Interviewer: The target is an oxidoreductase molybdopterin-binding domain-containing protein from Xanthomonadaceae.

Target sequence: MRMSWLFCGLLVAAGAVHAKEAPPANLLDPARIATLPRQQARMDVHGHPLQCEGVSLAALLRASGAMPATPLRGADLAKMVRIKARDGYQVAFSLGELDDTLGAREVLLSDRCDGQPLPAEDGPWRLLVPADHRAARAARQVERIEVGP

Starting minibinder sequence: GKEEEALRLAEFLSIEIGKEYAKKKGISFEDARELALNLMLTMTLAKFGGGKVSKEEWEKALAELAKIMDRVHRFVSDETMEAYERFIELVKLQ

The two are predicted to dock like this:
């Protein structure tokens, strides 16, 4: 009788089916953000000028080790940062778009606008992208920031 | 003219924005439509109405309309977004 061998085979197959690659680290870390310089930016949000305070997204990515110091080179040119909002909305920026020697696009990760903390339906964090002509990437209720290929 | 175009866009936009805003806020379509329409009519009157609506009132109306749009823009059609952008251009104070 070979009953013990059949149990081993089934357990191995079940384990392999459930294996997954771990998700990228969430770089939205309030403790790290607190160490970064505060900046202000203005953006036309659906016709209305919104003035906000926060930190540079690029600065956060560099402080987190997810984006190397400028100039961006080699394989890092193919990487992007993905922003995920609470309700599933997602936007992205290439690292090249953010690098000072390439796109130099300002992206602000903000927790205060027009002199006030963000209300719950916008916060605790939102983006401003001053050079964008539309507010489509100015995501509200940012929950995750991930860098990947 | 430009005023007539702005009023036509305000009517269209109030319906399309009102549908999505009503869903987002859990209020009636009629209340959401009326809110959006009143904001846009305030801005239209500020632009074309000979001083009856102040710049401050126009700024407040725009701020509220922009908050609505910030919540609904990804749910409305490209046609609706184009109409919104055209409306804002027509009623912009200089």

Designer: Every structure and binding change here is a computed prediction, not an observation.

Interviewer: The first step is A66F, in binder helix 3, where alanine rests against target H46 and H48. Tell me what it does to predicted affinity.

Designer: Lowers it, and no reliable binding pose emerges. The space beside those histidines probably cannot hold a phenyl ring. The starting design remains the template, the best so far, on which each step builds.

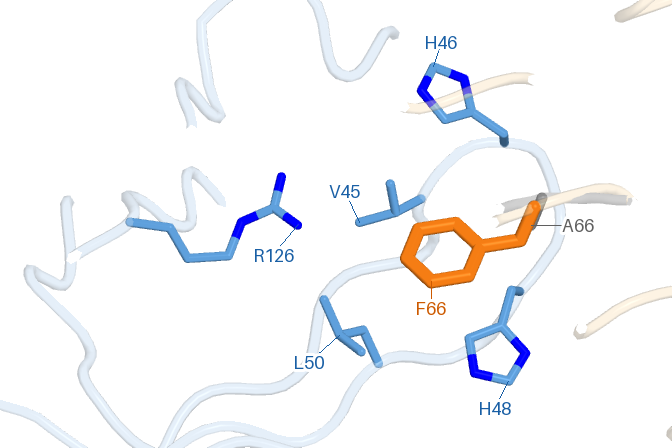
A66F, with the old side chain gray, the new one orange, and target V45, H46, H48, L50 and R126 blue. Each close-up shows one of several predicted models, with close polar atoms joined by dashes; the description keeps to bonds found in a majority of the models.

Interviewer: In the same helix, binder L62 touches target G47 and H48, and binder H73 touches target H46 and A136. Binder R74 forms a salt bridge with target D87 and lies against target Y89. In what direction, if any, would L62I/H73R/R74F move predicted binding?

Designer: Sharply downward, so the template stays. The binder cannot be placed with confidence. Losing arginine's charge may contribute, but these mutations cannot be judged separately here.

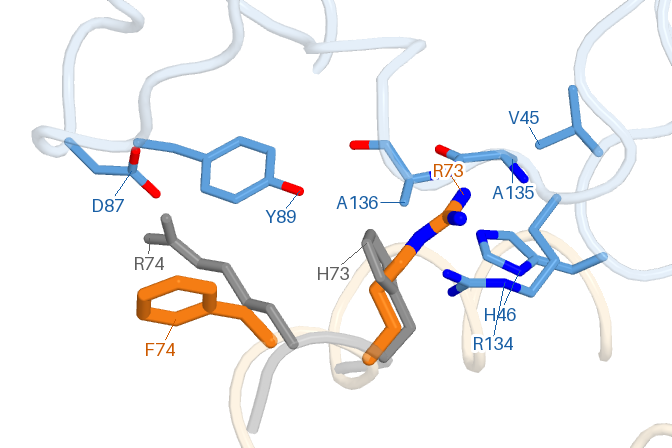
H73R and R74F, laid onto the template's pose, near target H46, D87, Y89 and A136.

Interviewer: Binder R71 pairs with target E121 and D122, but sits near the like charge of target R140. Relative to the template, is R71N predicted to bind tighter or looser?

Designer: Neither; it about matches and is not kept. The asparagine hydrogen-bonds to target R140, and binder D70 gains a hydrogen bond to target H46. Those bonds and reduced repulsion may offset the lost salt bridges.

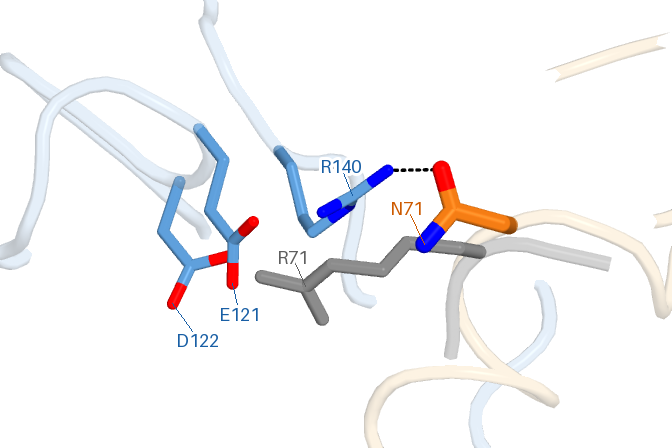
R71N with target E121, D122 and R140.

Interviewer: Binder L35, in helix 2, and E82, in helix 4, make no lasting contact with the target. What does L35K/E82R do to computed affinity?

Designer: Raises it, and both mutations enter the template. Neither new residue engages the target steadily, so contacts do not explain the gain.

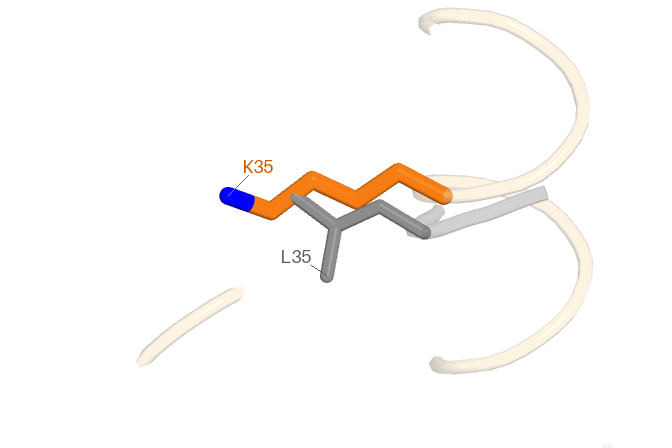
L35K, with no target residue close enough to draw.

Interviewer: Binder A66 now touches target H46, binder R74 still meets target D87 and Y89, and binder E85, in helix 4, grazes target R134. Which way, if any, would A66H/R74Q/E85W move modelled binding?

Designer: Far downward, and the template is unchanged. No dependable pose remains. Crowding at binder position 66 and lost charge at 74 are plausible causes, though neither is isolated.

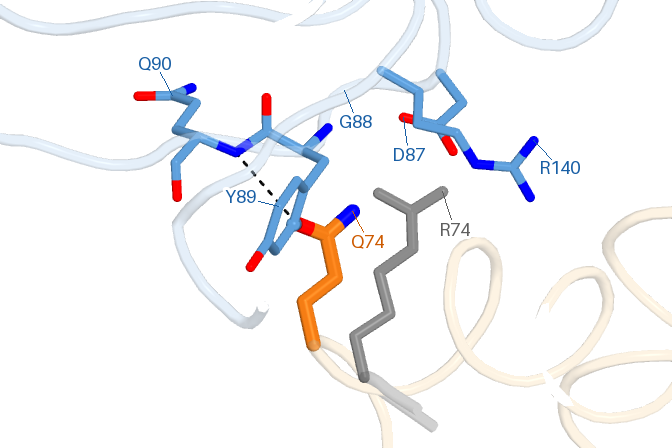
R74Q with target D87, Y89, Q90 and R140.

Interviewer: E85D shortens that binder glutamate at the edge of target R134. Is this variant expected to be tighter or looser than the template?

Designer: Tighter, so it is carried forward. Aspartate keeps the negative charge but has no consistent target partner, leaving the reason unclear.

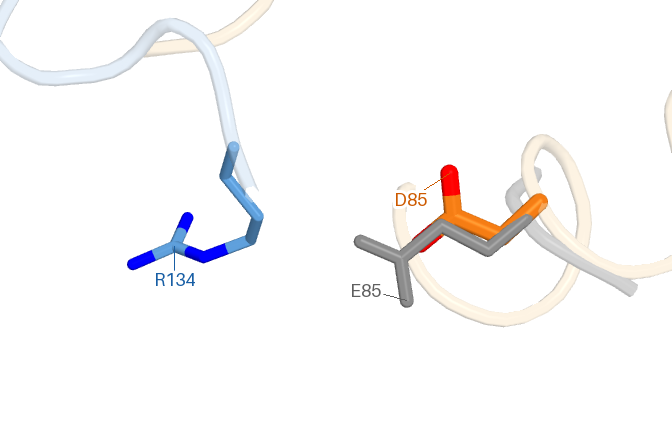
E85D with target R134.

Interviewer: Binder M81, also in helix 4, only brushes target H46. Tell me what M81L does to predicted affinity.

Designer: Raises it, and it joins the template. Leucine lightly touches target R134 instead, while binder D70 gains a hydrogen bond to target H46. The shorter, branched side chain may let its neighbours settle better around that histidine.

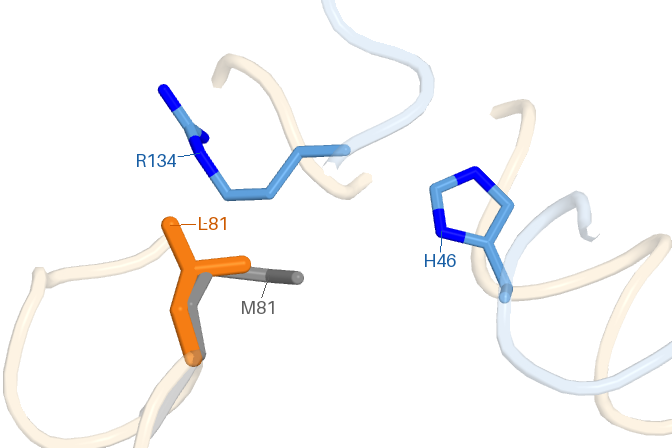
M81L with target H46 and R134.

Interviewer: Binder H73 lies against target H46 and A136. Binder R74 meets target D87 and Y89, with the target's positive R140 nearby. In what direction, if any, would H73N/R74Y move computed binding?

Designer: Steeply downward, so neither is kept. Asparagine retains target H46 but loses A136; tyrosine retains target Y89 but loses the D87 salt bridge. Binder A66 also loses touch with target H46, though binder D70 gains a salt bridge to target R140. Missing charge and thinner packing could both contribute.

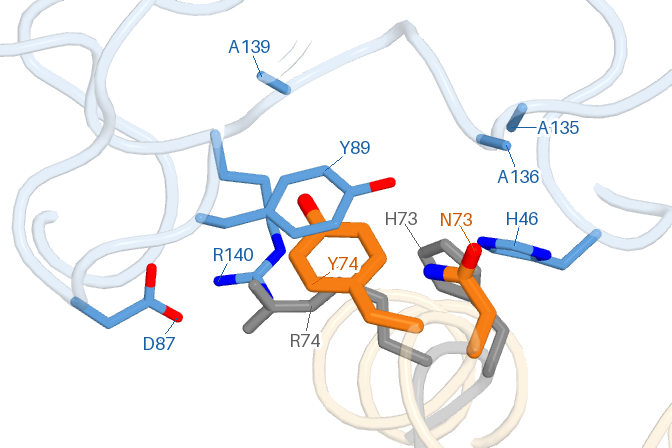
H73N and R74Y with target H46, D87, Y89, A136 and R140.

Interviewer: Binder W58, in helix 3, has no regular contact with the target. Is W58Y a tighter or a looser binder in the prediction?

Designer: Neither; it is about level, and the template keeps tryptophan. Tyrosine also stays clear of the interface, which probably makes this aromatic swap easy to tolerate.

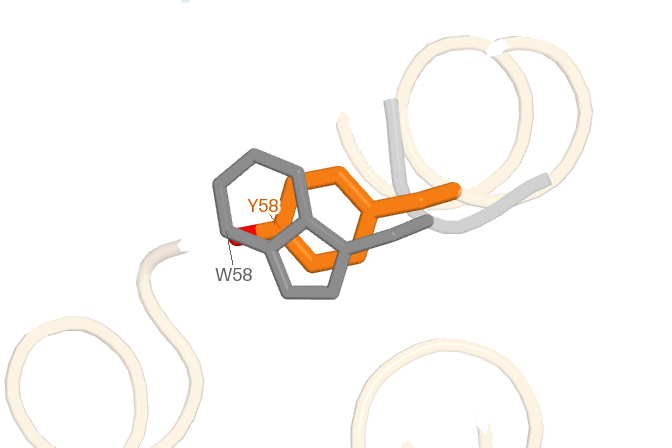
W58Y, with no target residue near enough to show.

Interviewer: Binder A66 sits against target H46, and binder R71 pairs with target E121 and D122. What does A66I/R71F do to modelled affinity?

Designer: Lowers it greatly, so the template stands. The pose becomes uncertain. Isoleucine may crowd the histidine, and phenylalanine cannot offer the polar interactions of arginine or asparagine, but their shares of the loss are unknown.

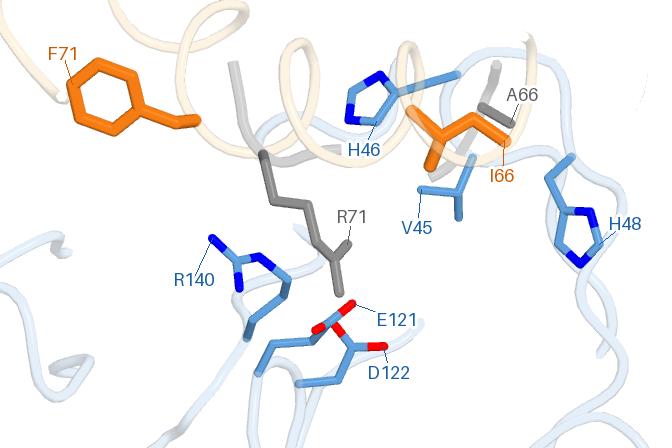
A66I and R71F with target H46, H48, E121, D122 and R140.

Interviewer: Binder L62 nestles against target G47 and H48, where a loop meets a strand. Which way, if any, would L62K move predicted binding?

Designer: Strongly downward, and leucine stays. Lysine keeps those contacts and even hydrogen-bonds to the target's G47 backbone. Meanwhile, binder D70 trades its hydrogen bond with target H46 for a salt bridge with target R140. The new bonds probably fail to repay the cost of drawing lysine's charge partly out of water.

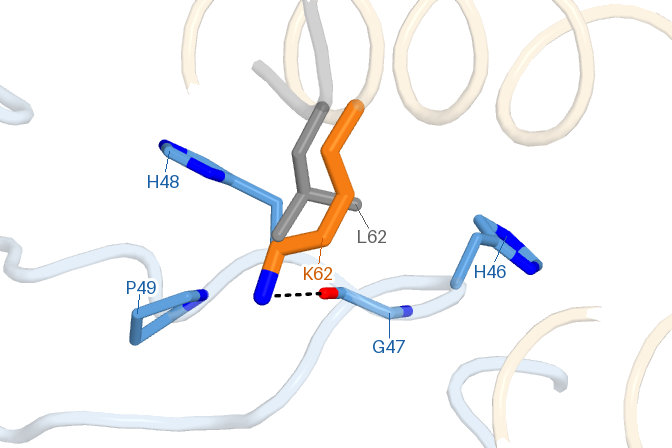
L62K with target H46, G47, H48 and P49.

Interviewer: Binder R71 reaches target E121 and D122, while binder R74 reaches target D87 and Y89. Relative to the template, is R71K/R74L computed to be tighter or looser?

Designer: Much looser, so both arginines remain. Lysine pairs with target E121 but not D122, and leucine touches target Y89 but cannot pair with D87. Weaker charge pairing is a likely cause.

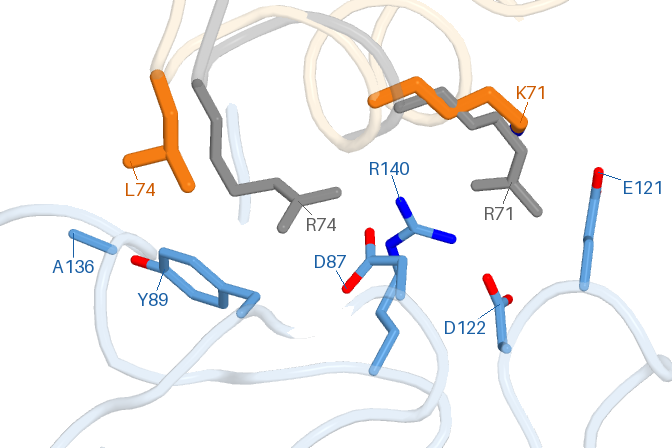
R71K and R74L with target D87, Y89, E121 and D122.

Interviewer: Binder K25, in helix 1, pairs with target E121. Binder D70 forms a salt bridge with target R126 and hydrogen-bonds to target H46 and, through backbone, R140. Binder R74 holds target D87 and Y89. Tell me what K25R/D70Y/R74F does to expected affinity.

Designer: Lowers it a great deal, and none is adopted. No trustworthy pose emerges. Putting bulky aromatics in place of charged residues probably disrupts the polar network, though no single mutation can be blamed.

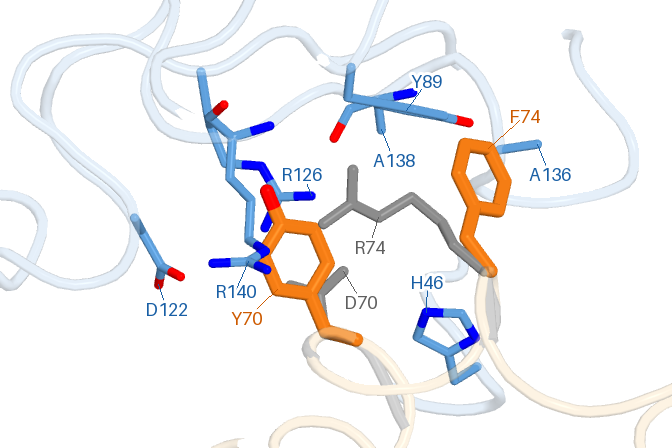
D70Y and R74F, laid onto the template's pose, near target H46, Y89, R126 and R140.

Interviewer: In binder helix 3, A63 just skims target H48, while binder W58 and F75 lack steady target partners. In what direction, if any, would W58Y/A63S/F75K move modelled binding?

Designer: Upward, and all three enter the template. Serine still only skims target H48, and the others remain unengaged. Binder D70 gains a salt bridge to target R140, but that also appears in much poorer variants, so the contacts give no clear explanation. W58Y alone is about neutral, suggesting the gain involves the other mutations or the combination.

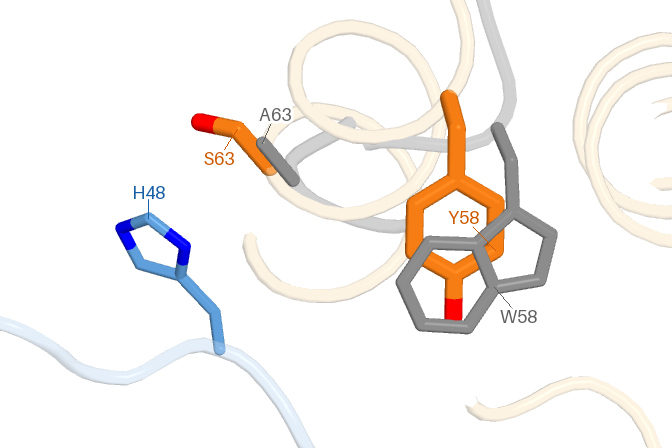
A63S and W58Y with target H48.

Interviewer: Binder R71 still lies along target E121 and pairs with it and target D122. Is R71K alone predicted to be tighter or looser?

Designer: Looser, so arginine stays. Lysine keeps target E121 but loses D122, and binder D70 loses its salt bridge to target R140. Lysine may retain the repulsion from that arginine while pairing less fully with the acids. Asparagine, tolerated in the starting design, avoids the repulsion and offers a hydrogen bond instead.

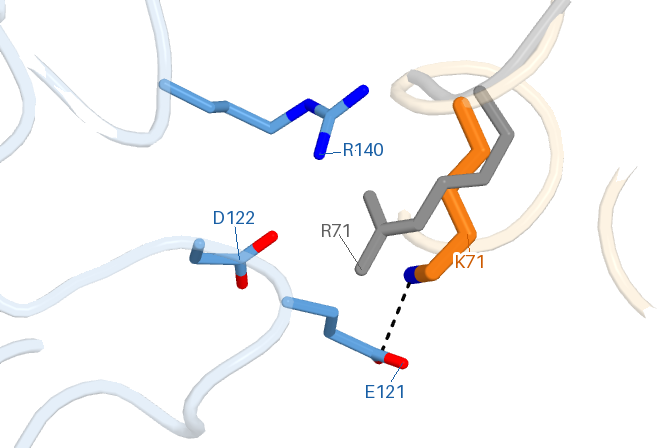
R71K with target E121, D122 and R140.

Interviewer: Binder R74 still pairs with target D87 and leans on target Y89. What does R74M do to computed affinity?

Designer: Lowers it sharply, leaving the template as it is. Methionine preserves the packing against target Y89 but loses the salt bridge. This single mutation suggests that packing cannot replace the charge, which fits the large losses in every other variant lacking binder R74.

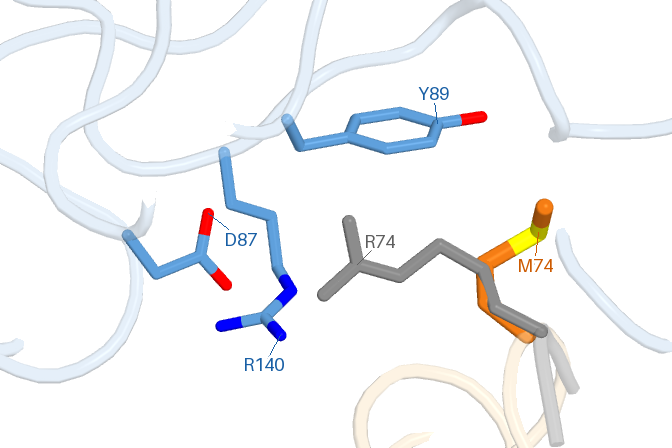
R74M with target D87, Y89 and R140.

Interviewer: Which design comes out best overall?

Designer: The one carrying L35K/W58Y/A63S/F75K/M81L/E82R/E85D. It is predicted to bind far better than the start, with a confidently modelled interface.

Its sequence: GKEEEALRLAEFLSIEIGKEYAKKKGISFEDAREKALNLMLTMTLAKFGGGKVSKEEYEKALSELAKIMDRVHRKVSDETLRAYDRFIELVKLQ

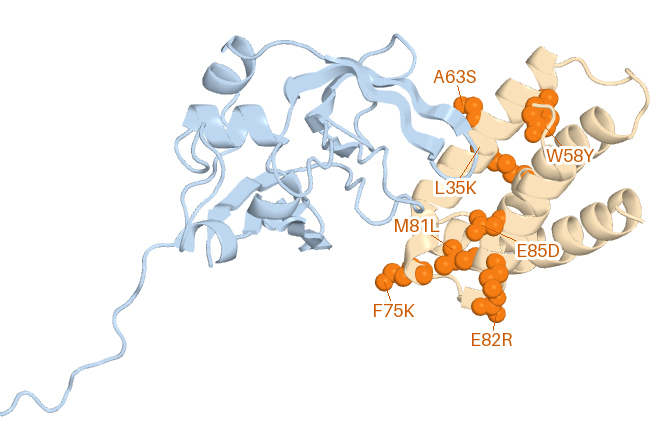
The final complex, with the target pale blue, the binder pale orange, and side chains that differ from the start as orange spheres.

Interviewer: What does this target want from a binder?

Designer: The predictions favor matched charges along binder helix 3. The clearest case is arginine at 74, facing target D87 and Y89. Arginine at 71 spans target E121 and D122 and fares better than lysine, although asparagine is tolerated in the starting design. Aspartate at 70 links target H46, R126 and R140, though no step changes it alone.

They also favor close packing around the target's histidines. Binder L62 supplies a nonpolar side chain against target G47 and H48. Binder M69, H73 and Y84 surround target H46, with the tyrosine also hydrogen-bonding to its backbone, but their individual importance is untested.

The predictions argue against bulk at binder position 66, lysine at 62 or 71, and uncharged replacements at 74. Every gain comes from mutations at the rim of the interface or away from it, with the central residues left in place.